# Designing a minibinder for the strands of LptC

An exposed β-strand poses two chemical problems for a binder: its backbone needs precisely aligned hydrogen-bond partners, and its nonpolar side chains need cover from water. The target here, the LPS export ABC transporter periplasmic protein LptC, presents strands in which valines, leucines and aromatic residues lie among polar and charged ones.

Target sequence: MSKKLLGMVLASLFFVACSLSPEQAALVRSVELPDLVLTNATYVLDRGEDTPLTVVAGQIALYDQSHTGVVSDLTFSQKDAQGTLVLQGSADAATVDLQSYDAQLQGAVSVEKIDQNFLIEAEHLRWLHDSEMLVSEEQTEVTVTYEGNKRVRGIGLRADLATSIVTFEQVLEGVVLL

Starting minibinder, 77 residues: NDIDVDVEADKKNLAAIFKILQKIPTTILMNEKPPDDPDVNSLFLQVGPDYLLTITVKKLSDDDVEATAILTKLPPQ

Predicted structure:
């Protein structure tokens, strides 16, 4: 029993301690390296004035020189002061400016304002932290689902999450389901 | 002048309406009270400062659904 368990632990440790070939090592030297890498991490972002945002990620890489966090395979959530979940979402990746907390979300982006019952989905979105605004680029198609049964697809999204005002520069499609 | 447009519940007709209204900032009107009738659902869109677009779906029977889209010109304010 103990020999088989020890073998499994050692195999997992070898898997984590990947060796590099000379070509891979040379490529690593030519790129900016992160100052901290966390795997399977939970990060709590507390700005003091709002309830904390909890981020769960496959990887978080911090770059001190550029003041940048690069996050992979993330989910995020926020509770109100009563402990009720009011915001949740996911993305394949995010790049966060660690000074402003503005973020770029990319890949299967989903943001749900649970307390206002709407869901925003797009391939990429930008978070503007000081204004609490989600925005898209002009050509990015965004789908907003309200109450699970009203769906609007458009371009040029501006969604104010503080006021729940959701505006498109142009609507492409509106669908109402029973 | 009020503009009222009734359309069938199909994607092609609704797409044509949105194509005519292109490049007008449009806000989803939320916080409307839920309808009292579970067979009825509505989406309210403010299209620029001047127009309200109301899309309503109503179940008439198990096999029949009615959809309407009404574009209403709001009074100047």
């Amino acid at each position: 029993m103990s020999k088989k368990l020890l073998g499994m632990v050692l195999a997992s440790l070898f898997f984590v301690a990947c060796s590099l070939s000379p070509e891979q090592a040379a490529l690593v030297r030519s790129v900016e390296l992160p100052d901290l890498v966390l795997t399977n991490a939970t990060y709590v972002l507390d700005r003091g004035e709002d309830t904390p945002l909890t981020v769960v990620a496959g990887q978080i890489a911090l770059y001190d020189q550029s003041h940048t966090g690069v996050v992979s395979d993330l989910t995020f959530s926020q509770k109100d002061a009563q402990g009720t979940l009011v915001l949740q979402g996911s993305a394949d990746a995010a790049t966060v400016d660690l000074q402003s907390y503005d973020a770029q979300l990319q890949g299967a982006v989903s943001v749900e304002k649970i307390d206002q019952n709407f869901l925003i989905e797009a391939e990429h979105l930008r978070w503007l932290h000081d204004s609490e605004m989600l925005v898209s680029e002009e050509q990015t198609e965004v789908t907003v689902t309200y109450e699970g049964n009203k769906r609007v697809r458009g371009i040029g999204l501006r969604a104010d999450l503080a006021t729940s005002i959701v505006t498109f520069e142009q609507v492409l499609e509106g669908v109402v389901l029973l | 002048n009020d503009i009222d447009v009734d359309v069938e519940a199909d994607k092609k007709n609704l797409a044509a309406i949105f194509k005519i209204l292109q490049k007008i900032p449009t806000t989803i009107l939320m916080n409307e009270k839920p309808p009292d009738d579970p067979d009825v659902n509505s989406l309210f869109l403010q299209v620029g400062p001047d127009y309200l677009l109301t899309i309503t779906v109503k179940k008439l029977s198990d096999d029949d659904v009615e959809a309407t889209a009404i574009l209403t010109k709001l009074p100047p304010q």

All structures described here, and all gains, losses and unchanged results, come from computation rather than measurement. Each variant is made from and compared with the reference, the best design so far. Mutations are always in the binder.

## 1. Positions 14 and 43

With threonine in place of Leu14 and aspartate in place of Leu43, the variant is predicted to bind far worse. Leu43, on binder strand 4, rests against target Lys150, Val152 and Val176, whereas Leu14 only grazes target Gly174. The variant has no reliable bound structure, but burying a carboxylate beside valines is a plausible cost.

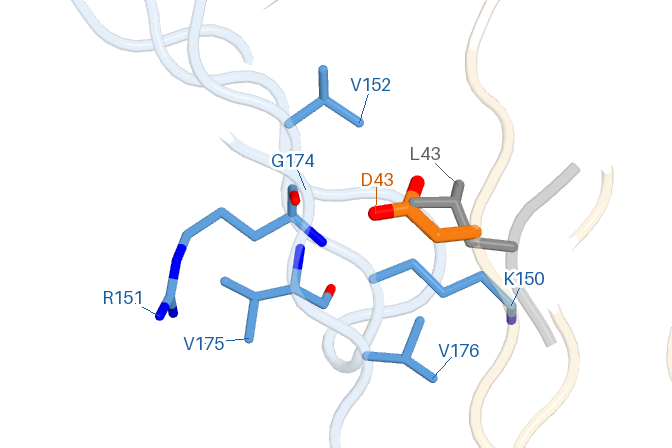
Aspartate in place of Leu43, overlaid on the reference pose near target Lys150, Val152 and Val176, with the old side chain gray, the new one orange and target residues blue. Throughout, dashed lines are the polar contacts of just the one model drawn; some don't hold up in repeat predictions, and the text doesn't count them.

## 2. Positions 26 and 39

Histidine in place of Thr26, with valine in place of Asp39, is computed to be strongly unfavorable. Thr26, on strand 3, shares a backbone hydrogen bond with target Phe168 and contacts target Val171; the loop residue Asp39 merely brushes target Leu178. No dependable complex emerges, perhaps because the larger ring disturbs strand pairing.

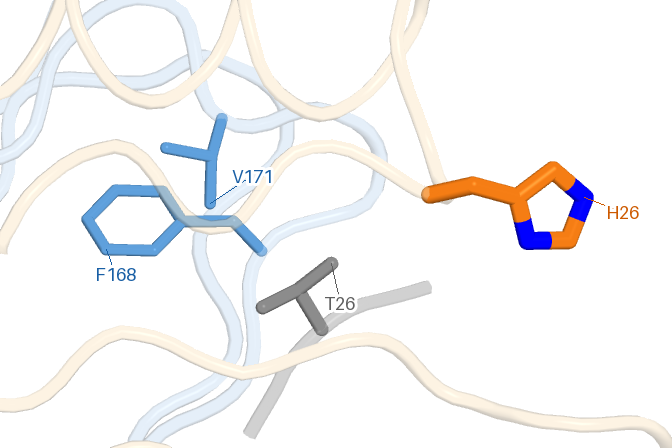
Histidine in place of Thr26, overlaid on the reference pose near target Phe168 and Val171.

## 3. Positions 26 and 32

Phenylalanine in place of Thr26 and tyrosine in place of Glu32 give a much poorer predicted binder, with no trustworthy placement. Glu32 lies in a loop without lasting target contact, so suspicion falls on position 26, where added hydrophobicity may not make up for unsuitable shape.

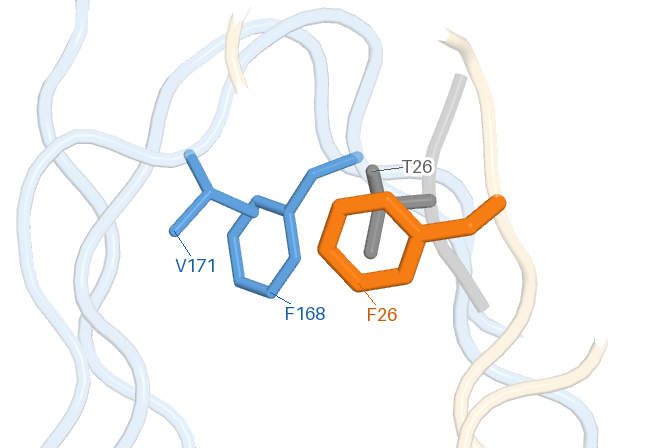
Phenylalanine in place of Thr26, with target Phe168 and Val171.

## 4. Positions 43 and 55

For glycine in place of Leu43 and glutamate in place of Ile55, the predicted effect is strongly negative. Both original side chains, on strands 4 and 5, cover target Val176. The variant's binding mode is unresolved, but glycine would remove nonpolar cover and glutamate would bring charge to the same patch.

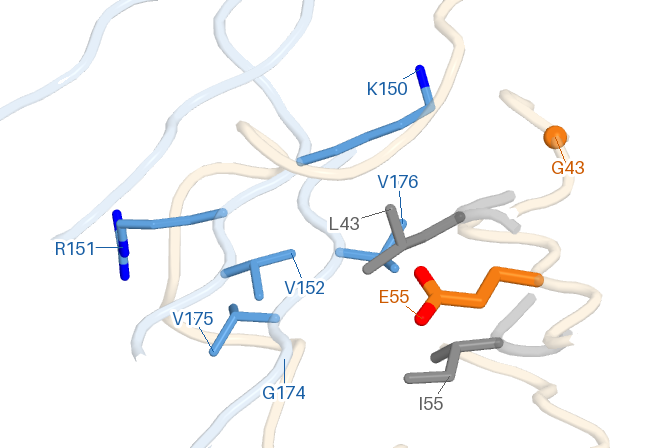
Glycine in place of Leu43 and glutamate in place of Ile55, overlaid on the reference pose near target Lys150, Val152 and Val176.

## 5. Positions 24 and 43

A variant with valine in place of Ile24 and lysine in place of Leu43 is predicted to bind much worse, and cannot be placed reliably. The loop residue Ile24 only skims target Phe168 and Glu169. Losses with aspartate, glycine and lysine suggest that position 43 needs a nonpolar side chain, although each came with another mutation.

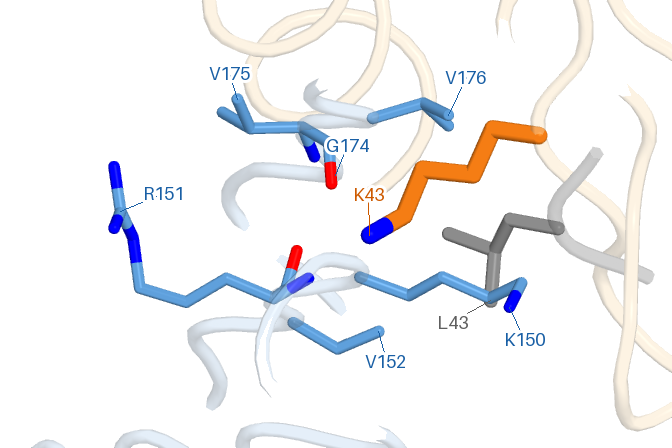
Lysine in place of Leu43, overlaid on the reference pose near target Lys150, Val152 and Val176.

## 6. Positions 26 and 39

Tryptophan in place of Thr26, together with tyrosine in place of Asp39, has a large negative predicted effect. Again no credible complex forms. Every ring tried at position 26 accompanies a loss, consistent with limited room beside target Val171, though the loop mutation may contribute.

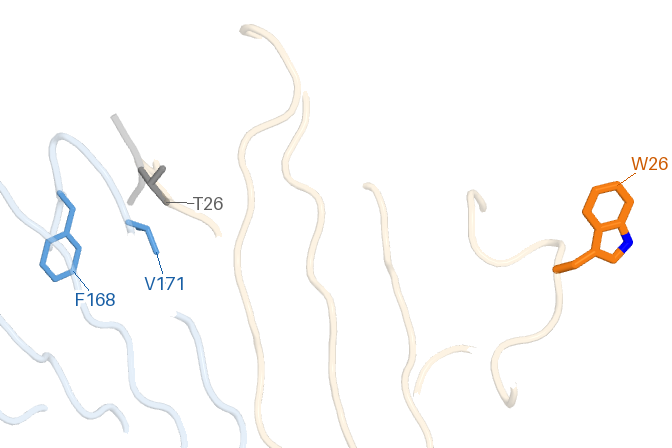
Tryptophan in place of Thr26, overlaid on the reference pose near target Phe168 and Val171.

## 7. Positions 42 and 45

Aspartate in place of Ser42 and valine in place of Leu45 are computed to be highly unfavorable. Both lie on strand 4, where Ser42 lightly touches target Lys150 and Val176, and Leu45 just reaches target Val152. These marginal contacts do not explain why the variant lacks a defined binding mode.

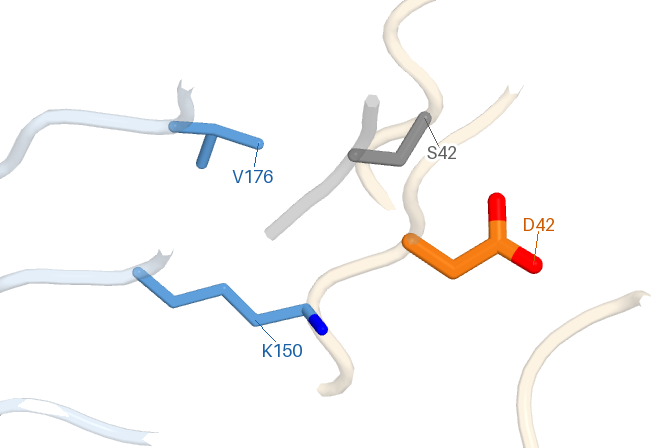
Aspartate in place of Ser42, with target Lys150 and Val176.

## 8. Positions 14 and 59

Isoleucine in place of Leu14 and tryptophan in place of Lys59 make a far poorer predicted binder, with no reliable arrangement. Lys59, on strand 5, lies against target Leu178, where a rigid indole may fit less readily than a flexible chain. Branching at position 14, near target Gly174, could also matter.

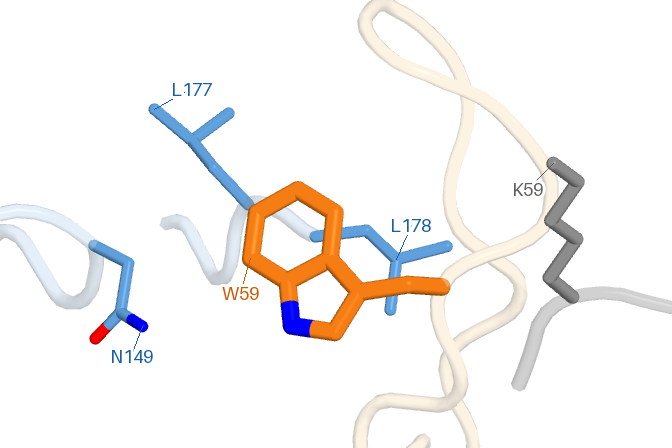
Tryptophan in place of Lys59, overlaid on the reference pose near target Asn149, Leu177 and Leu178.

## 9. Positions 65 and 70

With aspartate in place of Val65 and threonine in place of Ile70, the design is predicted to bind better and becomes the reference. Both positions are on strand 6. Val65 rests on target Leu178, which Asp65 scarcely reaches, and position 70 has no lasting target contact before or after.

Elsewhere, binder Ser42 gains a backbone hydrogen bond to target Lys150, while binder Asn41 loses its hydrogen bonds to target Asn149 and Lys150. This exchange does not clearly explain the gain, and neither mutation can be credited alone.

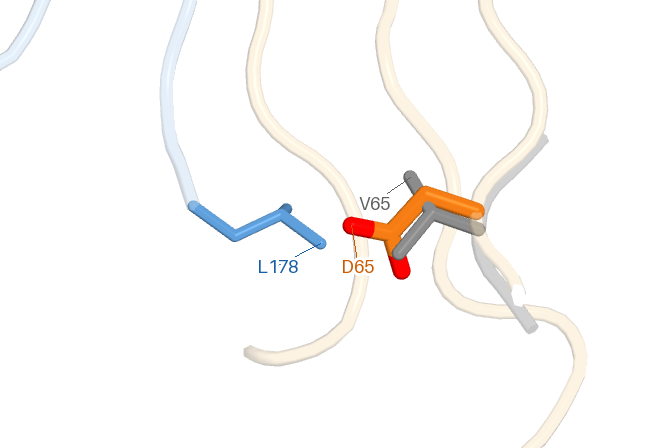
Aspartate in place of Val65, with target Leu178.

## 10. Positions 24 and 29

The predicted effect of arginine in place of Ile24 and tyrosine in place of Leu29 is strongly negative. These loop positions make only glancing contacts, Ile24 with target Phe168 and Glu169, and Leu29 with target Tyr146. The variant cannot be positioned with confidence, and the contacts leave the cause unclear.

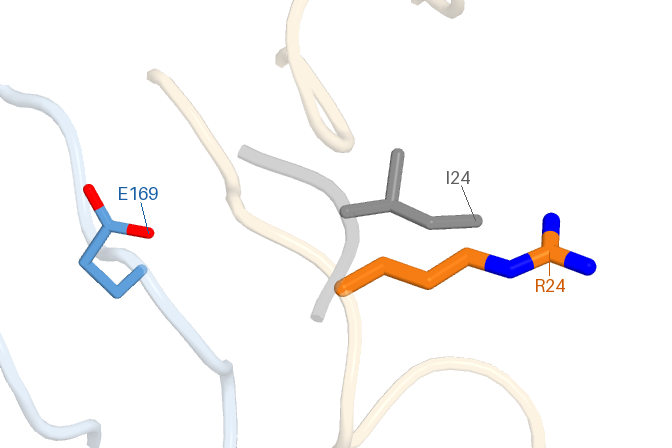
Arginine in place of Ile24, with target Glu169.

## 11. Positions 6 and 14

Glutamate in place of Asp6, with lysine in place of Leu14, is computed to be strongly favorable, and both mutations join the reference. Position 6, on strand 1, makes no persistent target contact in either form. On strand 2, Leu14 only grazes target Gly174, but Lys14 lies against target Leu178 and pairs with its backbone.

The neighboring binder residues follow. Ala15 now contacts target Leu177, Ala16 forms a backbone hydrogen bond with target Val176, and Ile17 meets target Glu173. Phe18 gives up its packing against target Val171, Leu172 and Glu173. Strand 2 thus appears to realign along the target's terminal strand, and the added backbone pairing probably underlies the gain. Lysine could favor this alignment because its hydrocarbon stem can touch leucine while its charge stays in water, but its effect is not separated from that of Glu6.

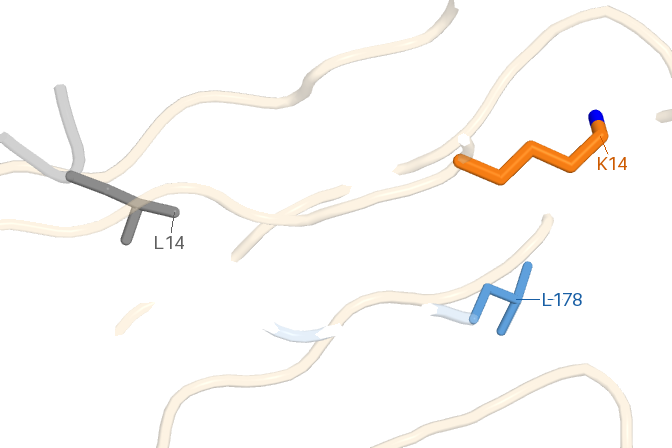
Lysine in place of Leu14 beside target Leu178, with the old binder overlaid on the new pose.

## 12. Positions 18 and 19

Serine in place of Phe18 and tyrosine in place of Lys19 yield a poorer predicted binder. On strand 2, Ser18 keeps the backbone pairing with target Gly174 but trades the ring's packing there for another hydrogen bond. Tyr19 contacts target Glu173, as lysine does. Binder Ile17 and Leu43 gain contacts with target Val175 and Val152, respectively. These additions may not repay the loss of aromatic cover over a glycine, which has no side chain to shield its backbone.

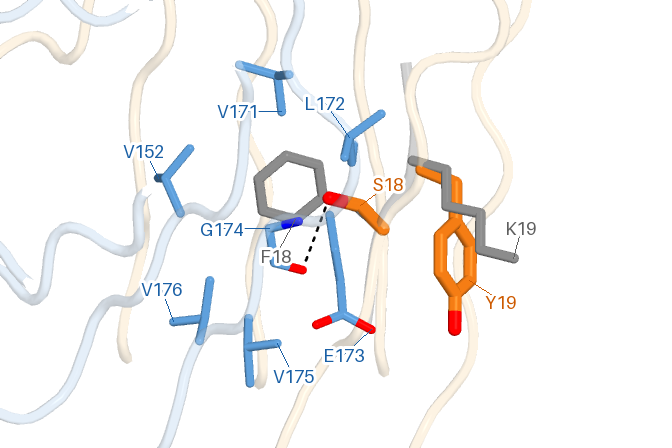
Serine in place of Phe18 and tyrosine in place of Lys19, with target residues including Glu173, Gly174 and Val175.

## 13. Positions 13 and 55

With alanine in place of Asn13 and proline in place of Ile55, the variant is predicted to bind far worse and has no dependable bound structure. The loop residue Asn13 hardly contacts target Leu177, while Ile55 covers target Val176. Proline lacks an amide hydrogen and restricts the backbone, so it may distort strand 5.

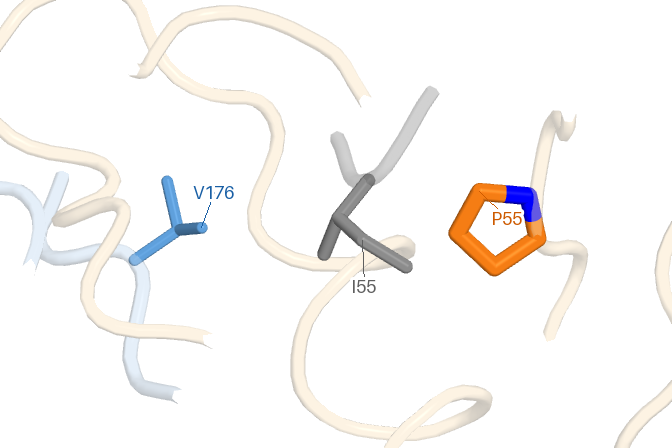
Proline in place of Ile55, overlaid on the reference pose near target Val176.

## 14. Positions 32 and 44

Lysine in place of Glu32 and tyrosine in place of Phe44 leave predicted binding about the same, and the reference stands. Neither the loop position nor the strand 4 position steadily contacts the target before or after, which may explain why even a charge reversal is tolerated.

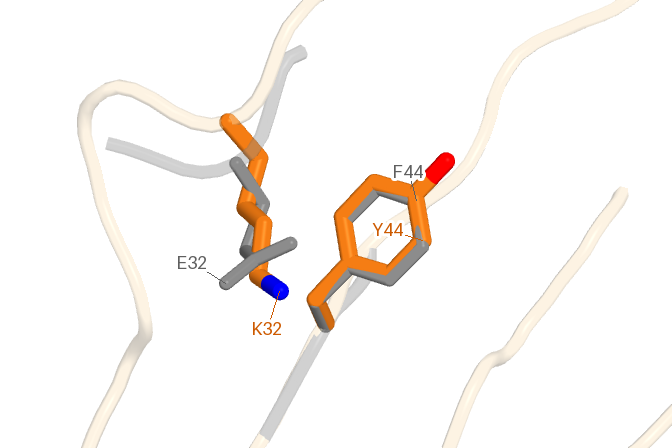
Lysine in place of Glu32 and tyrosine in place of Phe44, with no target residue close enough to draw.

## 15. Positions 22 and 32

Asparagine in place of Gln22, with lysine in place of Glu32, is computed to be roughly neutral and is not retained. Either amide at loop position 22 just brushes target Gln170, and position 32 still lacks a steady contact. Binder Asn41 gains a hydrogen bond to target Asn149 without evident benefit.

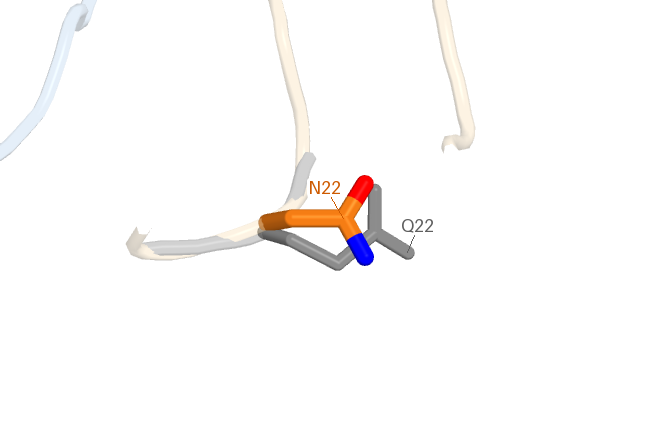
Asparagine in place of Gln22, with no target residue near enough to show.

## 16. Positions 22 and 29

Glutamate in place of Gln22 and isoleucine in place of Leu29 give a comparable predicted binder, so the reference is unchanged. These loop positions keep their faint contacts with target Gln170 and Tyr146, respectively. A backbone hydrogen bond to target Tyr146 passes from binder Met30 to Asn31, apparently an even trade.

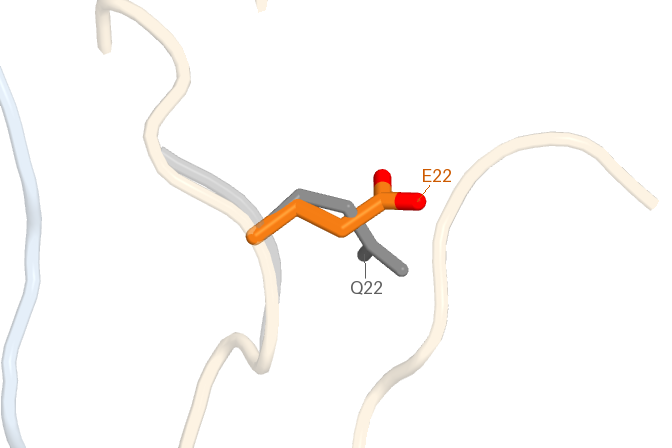
Glutamate in place of Gln22, with no target residue within drawing range.

## 17. Positions 27 and 45

For valine in place of Thr27 and arginine in place of Leu45, the predicted effect is large and negative, with no reliable complex. Thr27, on strand 3, hydrogen-bonds to target Thr167, and valine has a similar shape but no hydroxyl. Arginine would bring charge close to target Val152, which Leu45 lightly touches. Either mutation could be responsible.

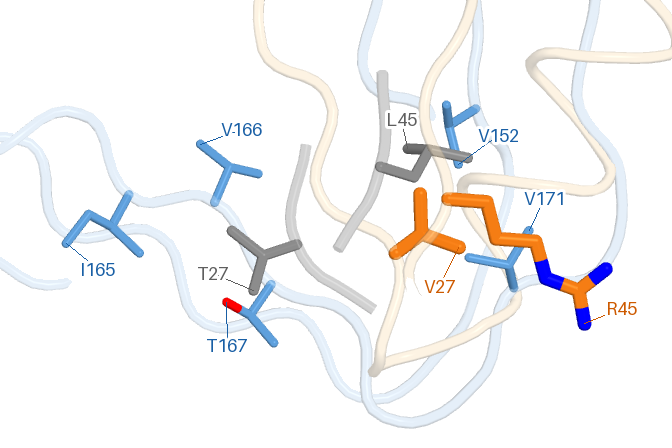
Valine in place of Thr27 and arginine in place of Leu45, overlaid on the reference pose near target Val152, Val166 and Thr167.

## What the predictions favor

The best design is variant 11, which carries Glu6, Lys14, Asp65 and Thr70. It is predicted to bind far better than the starting design, and its interface is modelled with confidence.

Final sequence: NDIDVEVEADKKNKAAIFKILQKIPTTILMNEKPPDDPDVNSLFLQVGPDYLLTITVKKLSDDDDEATATLTKLPPQ

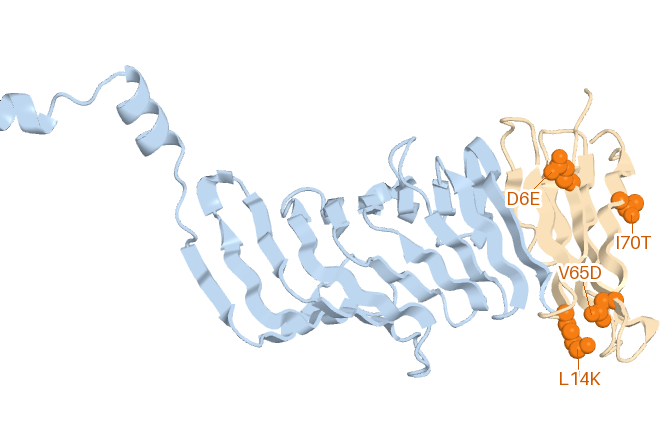
The final complex, with the target pale blue, the binder pale orange and side chains that differ from the start as orange spheres.

The predictions favor backbone pairing along two stretches of LptC. Binder Lys14, Ala16 and Phe18 pair with target Leu178, Val176 and Gly174, while binder Thr26 and Ile28 pair with target Phe168 and Val166. The preferred side chains appear to be lysine at 14, an aromatic ring at 18 and compact threonine at 26.

Nonpolar cover completes the fit. Binder Leu43, Ile55 and Val57 surround target Val176, Ile28 meets target Val144 and Val152, and Met30 lies against target Phe118, Tyr146 and Val166. Polar binder residues add hydrogen bonds, Thr27 to target Thr167 and Asn41 to target Lys150 and the Leu177 backbone.

Because the mutations come in pairs, preferences at single positions remain inferences. With that caution, the predictions disfavor rings at 26, charge or glycine at 43, glutamate or proline at 55, and replacement of Leu45. They tolerate the polar replacements tried at 22, isoleucine at 29, lysine at 32 and tyrosine at 44.